Designing a minibinder against a Leptospira polyketide cyclase/dehydrase and lipid transport protein

Our target is a polyketide cyclase/dehydrase and lipid transport protein from Leptospira, possibly a single domain of it: MLTTTIAFTVPSPLAKAFNYVSDLENLPEWDSYILECKRVPGTNKYELKVGIGFWKLTSCYNLEEERYPTRIVITKENRFLQLRDTYSFYPDPKGTDTDTKIVFTNRFRLKRLGCLLNVWAYRKIRNQICKDMRSLQETLSQGKTIRSRSFQVIKS

We start from this 68-residue minibinder: DKAKEFLKELERNFLAALRKGNPDAADAFLGLAIYFASKVDDGDDFDELRKVVEPLSEEAYRRLEKSQ

In silico complex, binder last:
């Protein structure tokens, strides 16, 4: 089980930050792998198109929890993979009332494989998660200045 | 299980890329293994999924074979 926890702040009100992230159809705007994301009508499932080279490939996420304005949980599980992403939203205690602290946790497991998740694999996965969270931070900042030390990897 | 055997092949190639000090090939095999693992039970046929992944795996393998 690989766990990565990142905390960062954005100069965006709590409700605005939550509403942007909870609309998973926004994923192509900030996630480097996702080309398209559409909700399956009448469900909490989302169909994704992801880019690998020139191929467009499909995937699916489940929006397991959406607790306005504080918590979002996204999952994918099958016999080879378990993924759980948790976003928690807080008013920033060190900022103005217009700032939000986001705590993101990714839990990732490849099942039924011996050594695919070694030190190199953990580092590469963690770096990609950090890159995506910096992209989210930049997107939610909308060109405003991002404070130094407003992004921290807590747990890996 | 054909899916498990294909994932083992990707794992072996990943480890070989690490042993040769080829991080670009290692990243490619890791990414393909994660992608294949994420899709294999989403209703996609194994043969269709392998058709997508195998050419990319062959490209990564060619990077592995090039001497530095």
């Amino acid at each position: 089980m690989l766990t990565t926890t990142i905390a960062f702040t954005v100069p965006s009100p709590l409700a605005k930050a939550f509403n942007y992230v909870s609309d998973l159809e926004n994923l192509p705007e900030w996630d480097s792998y996702i080309l398209e994301c559409k909700r399956v009508p009448g469900t909490n499932k989302y169909e994704l198109k992801v880019g690998i080279g020139f191929w467009k490939l499909t995937s699916c996420y489940n929006l397991e929890e959406e607790r306005y304005p504080t918590r979002i949980v996204i999952t994918k599980e099958n016999r080879f993979l378990q993924l759980r992403d948790t976003y928690s939203f807080y008013p920033d205690p060190k900022g103005t009332d217009t700032d939000t602290k986001i705590v993101f946790t990714n839990r990732f497991r490849l099942k039924r494989l011996g050594c695919l998740l070694n030190v190199w694999a953990y580092r590469k996965i963690r770096n990609q998660i950090c890159k995506d969270m910096r992209s989210l931070q930049e997107t939610l900042s909308q060109g405003k200045t991002i404070r130094s030390r407003s992004f921290q990897v807590i747990k890996s | 299980d054909k899916a498990k055997e294909f994932l083992k092949e990707l794992e072996r190639n990943f480890l070989a890329a690490l042993r040769k000090g080829n991080p670009d090939a290692a990243d490619a095999f890791l990414g393909l293994a994660i992608y294949f693992a994420s899709k294999v039970d989403d209703g996609d046929d194994f043969d269709e999924l392998r058709k997508v992944v195998e050419p990319l795996s062959e490209e990564a393998y060619r990077r592995l074979e090039k001497s530095q």

All the structures and outcomes here come from computation, and none from experiment.

The first trial, Y35L, is predicted to be harmful. The binder's Tyr35, on helix 2, lies against the target's Val50, Ile52 and Leu57. Leucine is smaller and may cover this hydrophobic patch less well in the starting design, but the variant cannot be placed reliably, so that is a guess. We keep the starting sequence.

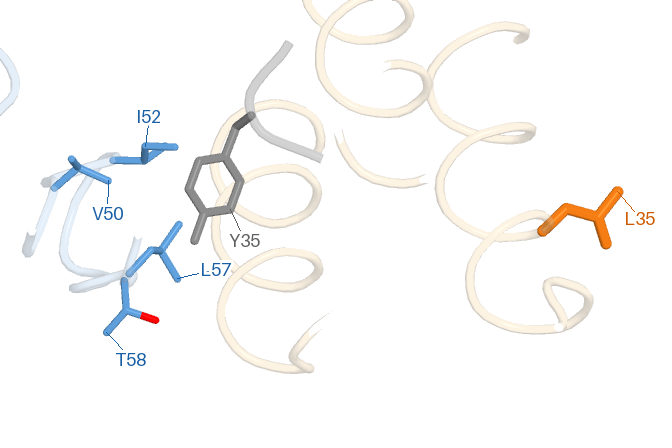
Y35L laid onto the earlier pose, with the old side chain gray, the new one orange, and target residues Val50, Ile52, Leu57 and Thr58 blue. The close-ups each come from a single predicted structure, whose polar contacts are dashed; a bond that most other predictions lack is treated as absent in the text.

Next is K4L, and predicted binding is much stronger. Lys4, on the binder's first helix, touches the target's Phe80. Leucine keeps that contact and also reaches the target's Arg112. A hydrophobic side chain probably suits the aromatic ring better, and it removes a positive charge near an arginine. This variant becomes the current lead.

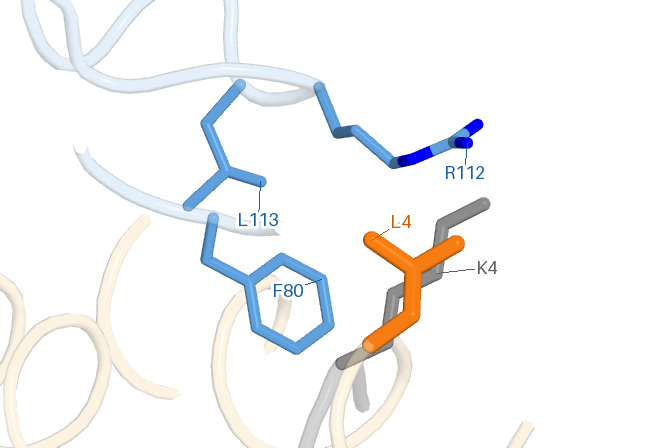
K4L with target residues Phe80, Arg112 and Leu113.

I34Y scores below the current lead. On helix 2, the binder's Ile34 rests against the target's Phe108, and tyrosine extends that contact to Leu110 and Ile125. Touching more residues does not help here, perhaps because a bulky ring with a polar hydroxyl fits poorly among these hydrophobic side chains.

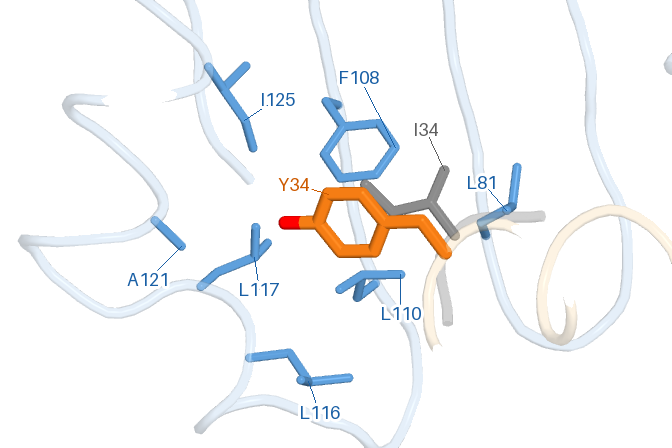
I34Y among target residues including Phe108, Leu110 and Ile125.

With F14R and R63I together, predicted affinity is much lower. The binder's Phe14 sits against the target's Leu116 and Trp120, while Arg63, on binder helix 3, only grazes the target's Phe54. The variant has no dependable placement. A charge on the hydrophobic surface under Phe14 is the likelier culprit, but the trial does not separate the two substitutions.

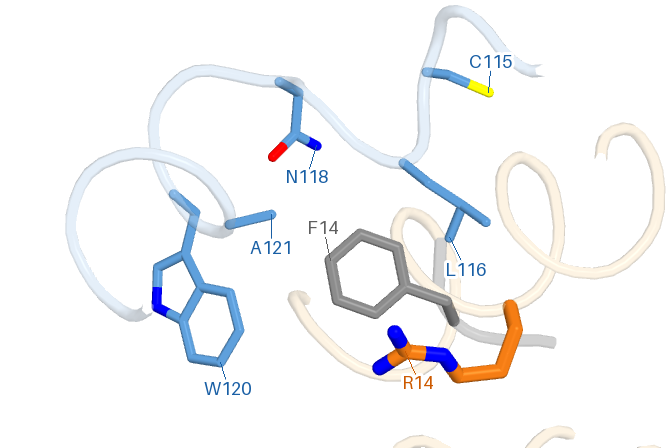
F14R laid onto the earlier pose, near target residues including Leu116 and Trp120.

E11V is predicted to bind much more weakly. Glu11, on binder helix 1, lies along the target's Leu113, Cys115 and Leu116 and hydrogen-bonds to the backbone of the latter two. With valine, the binder's position becomes uncertain. A valine side chain cannot accept hydrogen bonds, which suggests that these bonds help hold the helix in place.

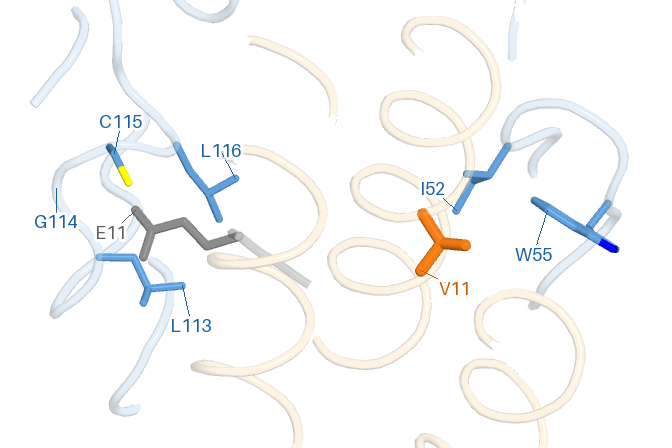
E11V laid onto the earlier pose, beside target residues including Leu113, Cys115 and Leu116.

The pair L32N and Y35F scores far below the current lead. Binder position 32 has no lasting target contact before or after, and Phe35 meets the target's Ile52 and Leu57 just as tyrosine does. Yet the binder shifts: its Ser38 loses a backbone hydrogen bond to the target's Asn78, and its Leu56 leaves the target's Trp55. Either substitution could be responsible.

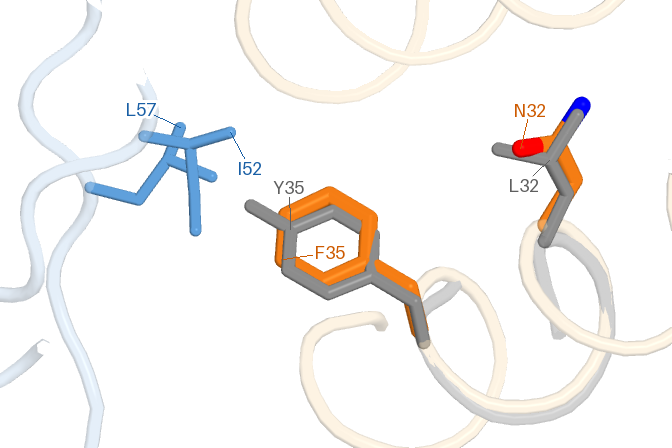
Y35F and L32N with target residues Ile52 and Leu57, the old binder laid onto the new pose.

Combining E11I with A37D is predicted to be very harmful. Isoleucine, like valine, cannot make the bonds that the binder's Glu11 forms with the target backbone. The binder's Ala37 touches the target's Leu81 and bonds through its backbone to Asn78, so aspartate would bring a charge beside a hydrophobic residue. Both substitutions could hurt, and the modelled complex is too uncertain to tell them apart.

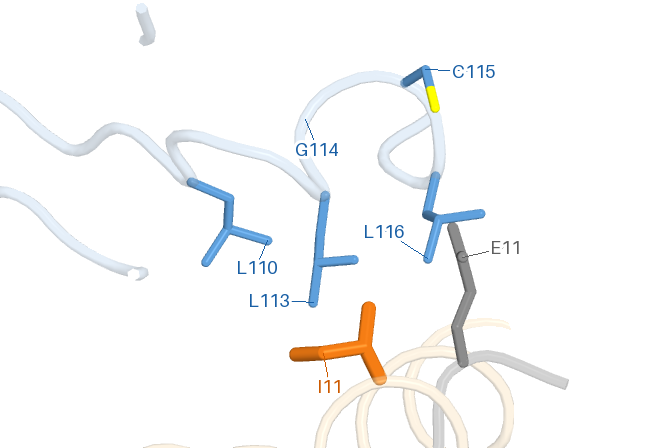
E11I with target residues including Leu113, Gly114, Cys115 and Leu116.

When G31A comes with L56K, predicted affinity is lower. Ala31, on binder helix 2, reaches the target's Ile52, where glycine has no lasting contact. On helix 3, lysine keeps Leu56's contact with the target's Trp55 and adds Leu57, and the binder's Leu32 now meets Trp55 too. These gains do not account for the result. Placing a charge against two hydrophobic residues may be costly, but the two substitutions are not tested separately.

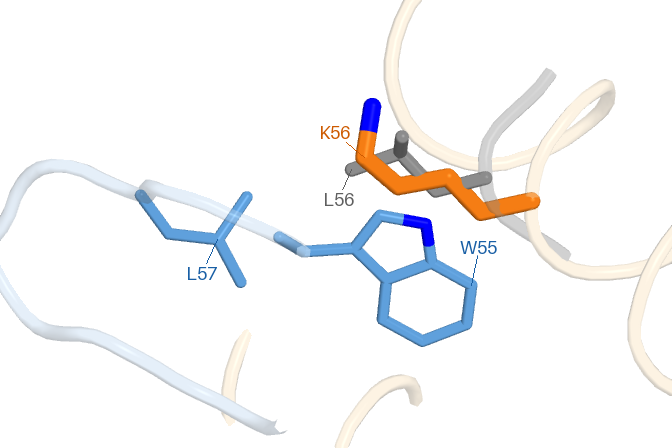
L56K with target residues Trp55 and Leu57.

For D41E, predicted binding is weaker. Asp41, in the loop after binder helix 2, nestles against the target's Asn78 and Arg79, forming a salt bridge with the arginine and a hydrogen bond to its backbone. Glutamate holds none of these contacts. The charge is the same, so side-chain length seems to matter here.

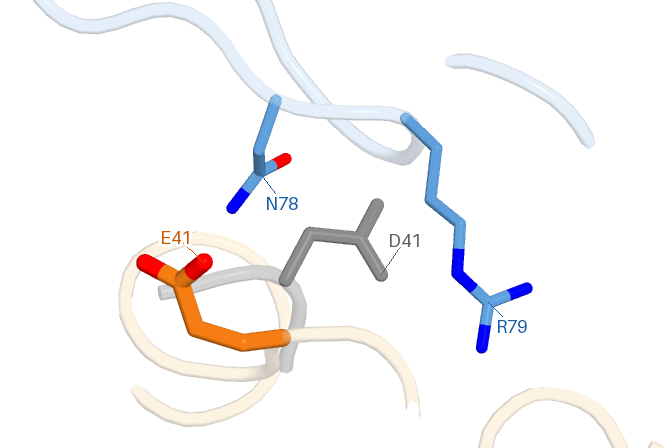
D41E with target residues Asn78 and Arg79.

Now take D1K, for which predicted affinity is much lower. Asp1, at the binder's N-terminus, also forms a salt bridge with the target's Arg79. Reversing the charge plausibly turns attraction into repulsion, although the variant gives no trustworthy arrangement in which to check.

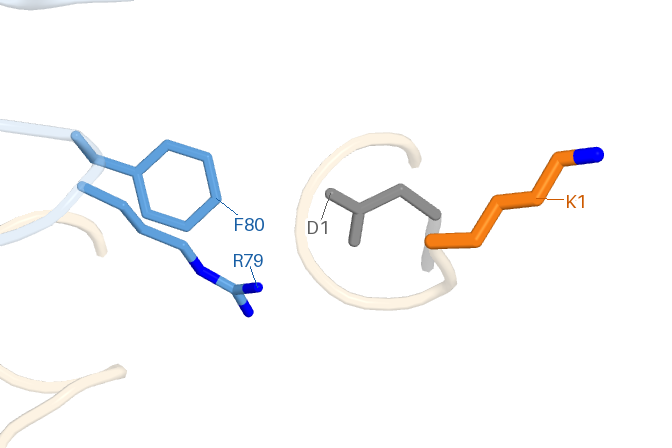
D1K with target residues Arg79 and Phe80.

A28W is predicted to be harmless, scoring about level with the current lead. Neither alanine nor tryptophan at this position on binder helix 2 stays in contact with the target. The large ring apparently finds nothing useful to do, and we do not carry it forward.

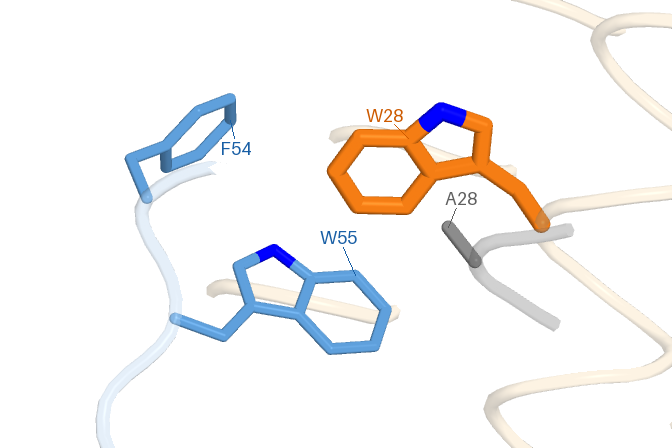
A28W with target residues Phe54 and Trp55.

The F14M variant is predicted to bind more weakly. The binder's Phe14 contacts the target's Leu116 and Trp120, whereas methionine contacts Leu117 and Trp120. Being hydrophobic appears not to be enough: a flat, rigid ring may fit this helical surface better than a flexible chain.

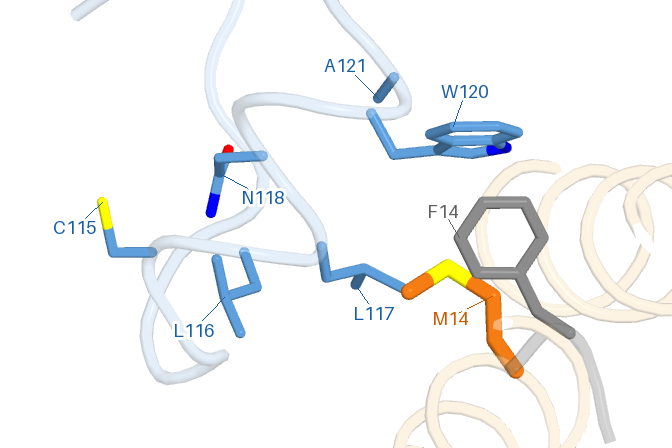
F14M with target residues including Leu116, Leu117 and Trp120.

Together, L15A and D42E score below the current lead. Leu15, on binder helix 1, brushes the target's Cys115 and Asn118, and alanine gives up even that. In the binder's loop, Glu42 keeps the salt bridge that Asp42 makes with the target's Lys76. So little changes at the interface that the contacts leave the cause open.

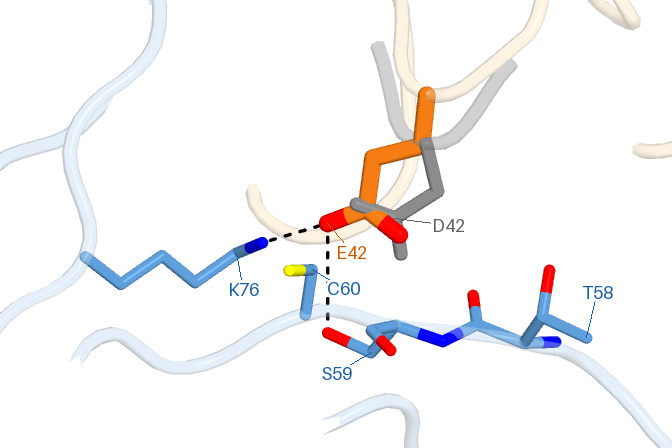
D42E with target residues including Lys76, the old binder laid onto the new pose.

Next we pair L18V with Y35L, and the combination is predicted to be helpful. On binder helix 1, Val18 touches the target's Trp120 as leucine does. The binder's Leu35 keeps the target's Leu57 but lets go of Ile52, and its Ser38 loses the backbone hydrogen bond to the target's Asn78. None of this explains a gain. Recall that Y35L alone is predicted to be harmful in the starting design. The difference may come from L18V, from the K4L now present, or from how they act together. We carry both substitutions into the current lead.

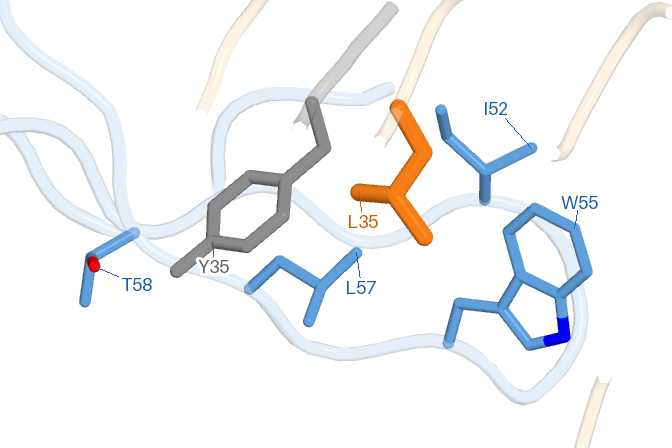
Y35L with target residues Ile52, Trp55, Leu57 and Thr58.

The variant with G31A and V52K is predicted to bind more tightly. The binder's Ala31 makes a glancing contact with the target's Ile52, which glycine lacks. Position 52 of the binder, on helix 3, only skims the target's Leu57, whether it is valine or lysine. The clearer changes lie elsewhere: the binder's Asp27 gains a hydrogen bond to the target's Trp120, and its Ile34 reaches the target's Leu110. Alanine favors a helix more than glycine does and might steady helix 2, but G31A also appears in the lower-scoring pair with L56K, so we cannot credit either substitution alone. Both join the current lead.

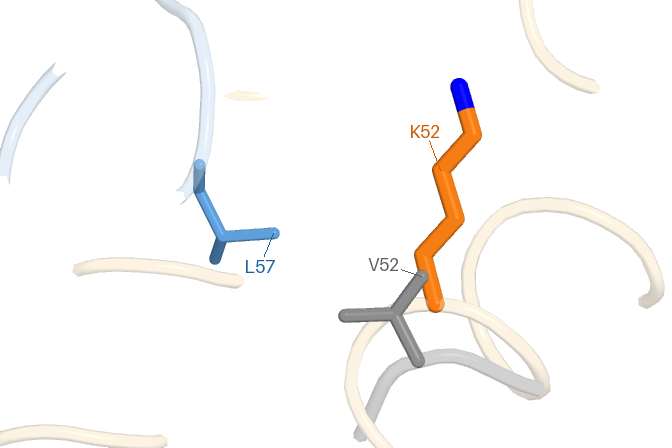
V52K with target residue Leu57.

With L32S and Q68N, predicted binding is much weaker. Neither binder position, one on helix 2 and one at the C-terminus, holds on to the target before or after. However, the binder's Leu35 loses the contact with the target's Ile52 that it has in the current lead. This is the second pair to put a polar residue at position 32 and fare badly, so Leu32 may support the binder's own structure, though neither trial isolates it.

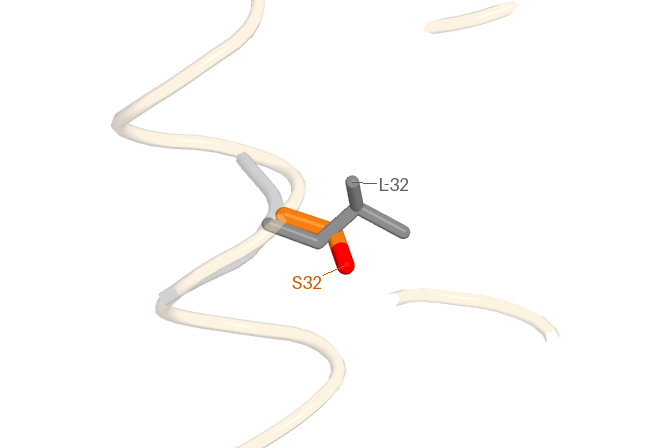
L32S, with no target residue close enough to be drawn.

A25I together with K66A is predicted to be harmful. Position 25 lies on binder helix 2 and position 66 in its tail, and neither the old nor the new side chains make lasting contact with the target. Elsewhere, the binder's Pro55 comes away from the target's Trp55. The effect is presumably indirect, and we cannot assign it to one substitution.

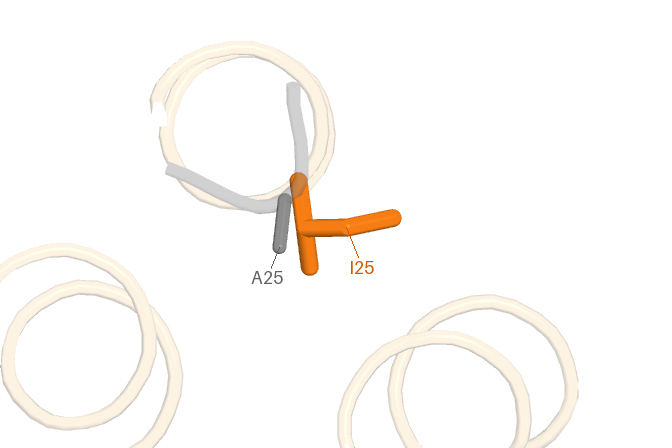
A25I, with no target residue near enough to show.

A3K scores far below the current lead. Ala3, on binder helix 1, rests on the target's Phe80. Lysine does too, but it brings a positive charge close to the target's Arg79. The binder also loses Leu30's contact with the target's Lys124 and Asp42's salt bridge with the target's Lys76. Repulsion is a likely cause, in keeping with the result for D1K.

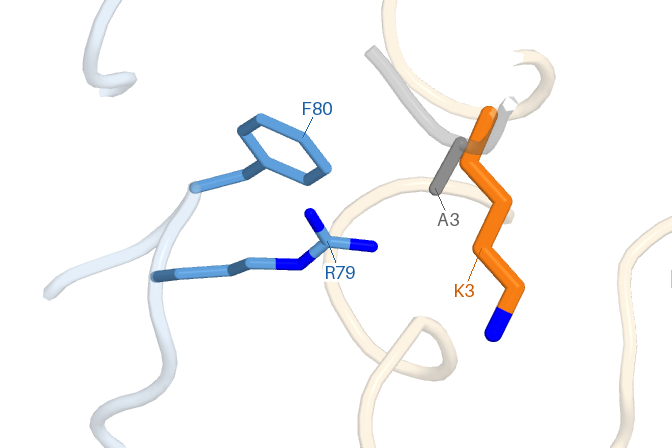
A3K with target residues Arg79 and Phe80.

The best design overall carries K4L, L18V, G31A, Y35L and V52K. It scores far above the starting design, and its interface is predicted with confidence. Here is its sequence: DKALEFLKELERNFLAAVRKGNPDAADAFLALAILFASKVDDGDDFDELRKKVEPLSEEAYRRLEKSQ

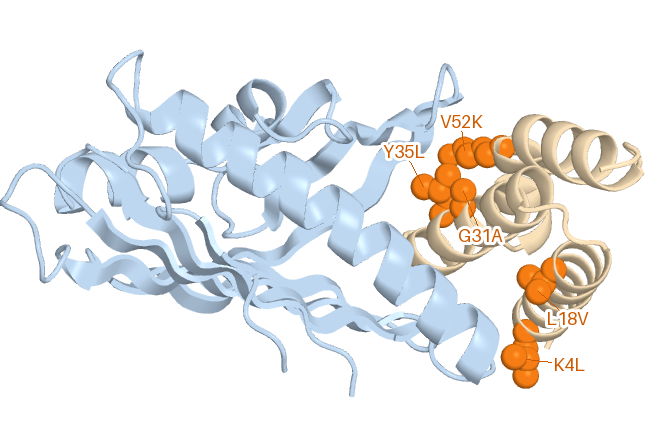
The whole final complex, with the target pale blue, the binder pale orange, and the side chains that differ from the start as orange spheres.

So what does this target want from a binder? Around the target's Arg79 and Lys76, the predictions favor negative charge. The binder's Asp1 and Asp41 pair with the arginine and its Asp42 with the lysine, and at position 41 the shorter aspartate is preferred to glutamate. Next door, the target's Phe80 is covered by the binder's Ala3, Leu4, Leu7 and Val40. Leucine at position 4 is the one substitution that is predicted to help on its own.

Further along binder helix 1, the predictions favor glutamate at position 11, where it can hydrogen-bond to the target backbone, at Gly114 in the final model. They also favor phenylalanine at position 14, against the target's Leu116, Leu117 and Trp120. The binder's Val18 and Leu30 help cover that tryptophan, while its Asp27 hydrogen-bonds to it and pairs with the target's Lys124. Binder position 34 does better with isoleucine than tyrosine against the target's Phe108 and Leu110. Positions 35 and 56 supply hydrophobic side chains for the target's Ile52, Trp55 and Leu57, although leucine at 35 is supported only alongside Leu4 and Val18.

The predictions argue against lysine at binder positions 1, 3 and 4, and against trading Glu11 for a branched hydrophobic residue. Less certainly, because the evidence comes from paired substitutions, they also disfavor a charge at positions 14, 37 and 56 and a polar residue in place of Leu32.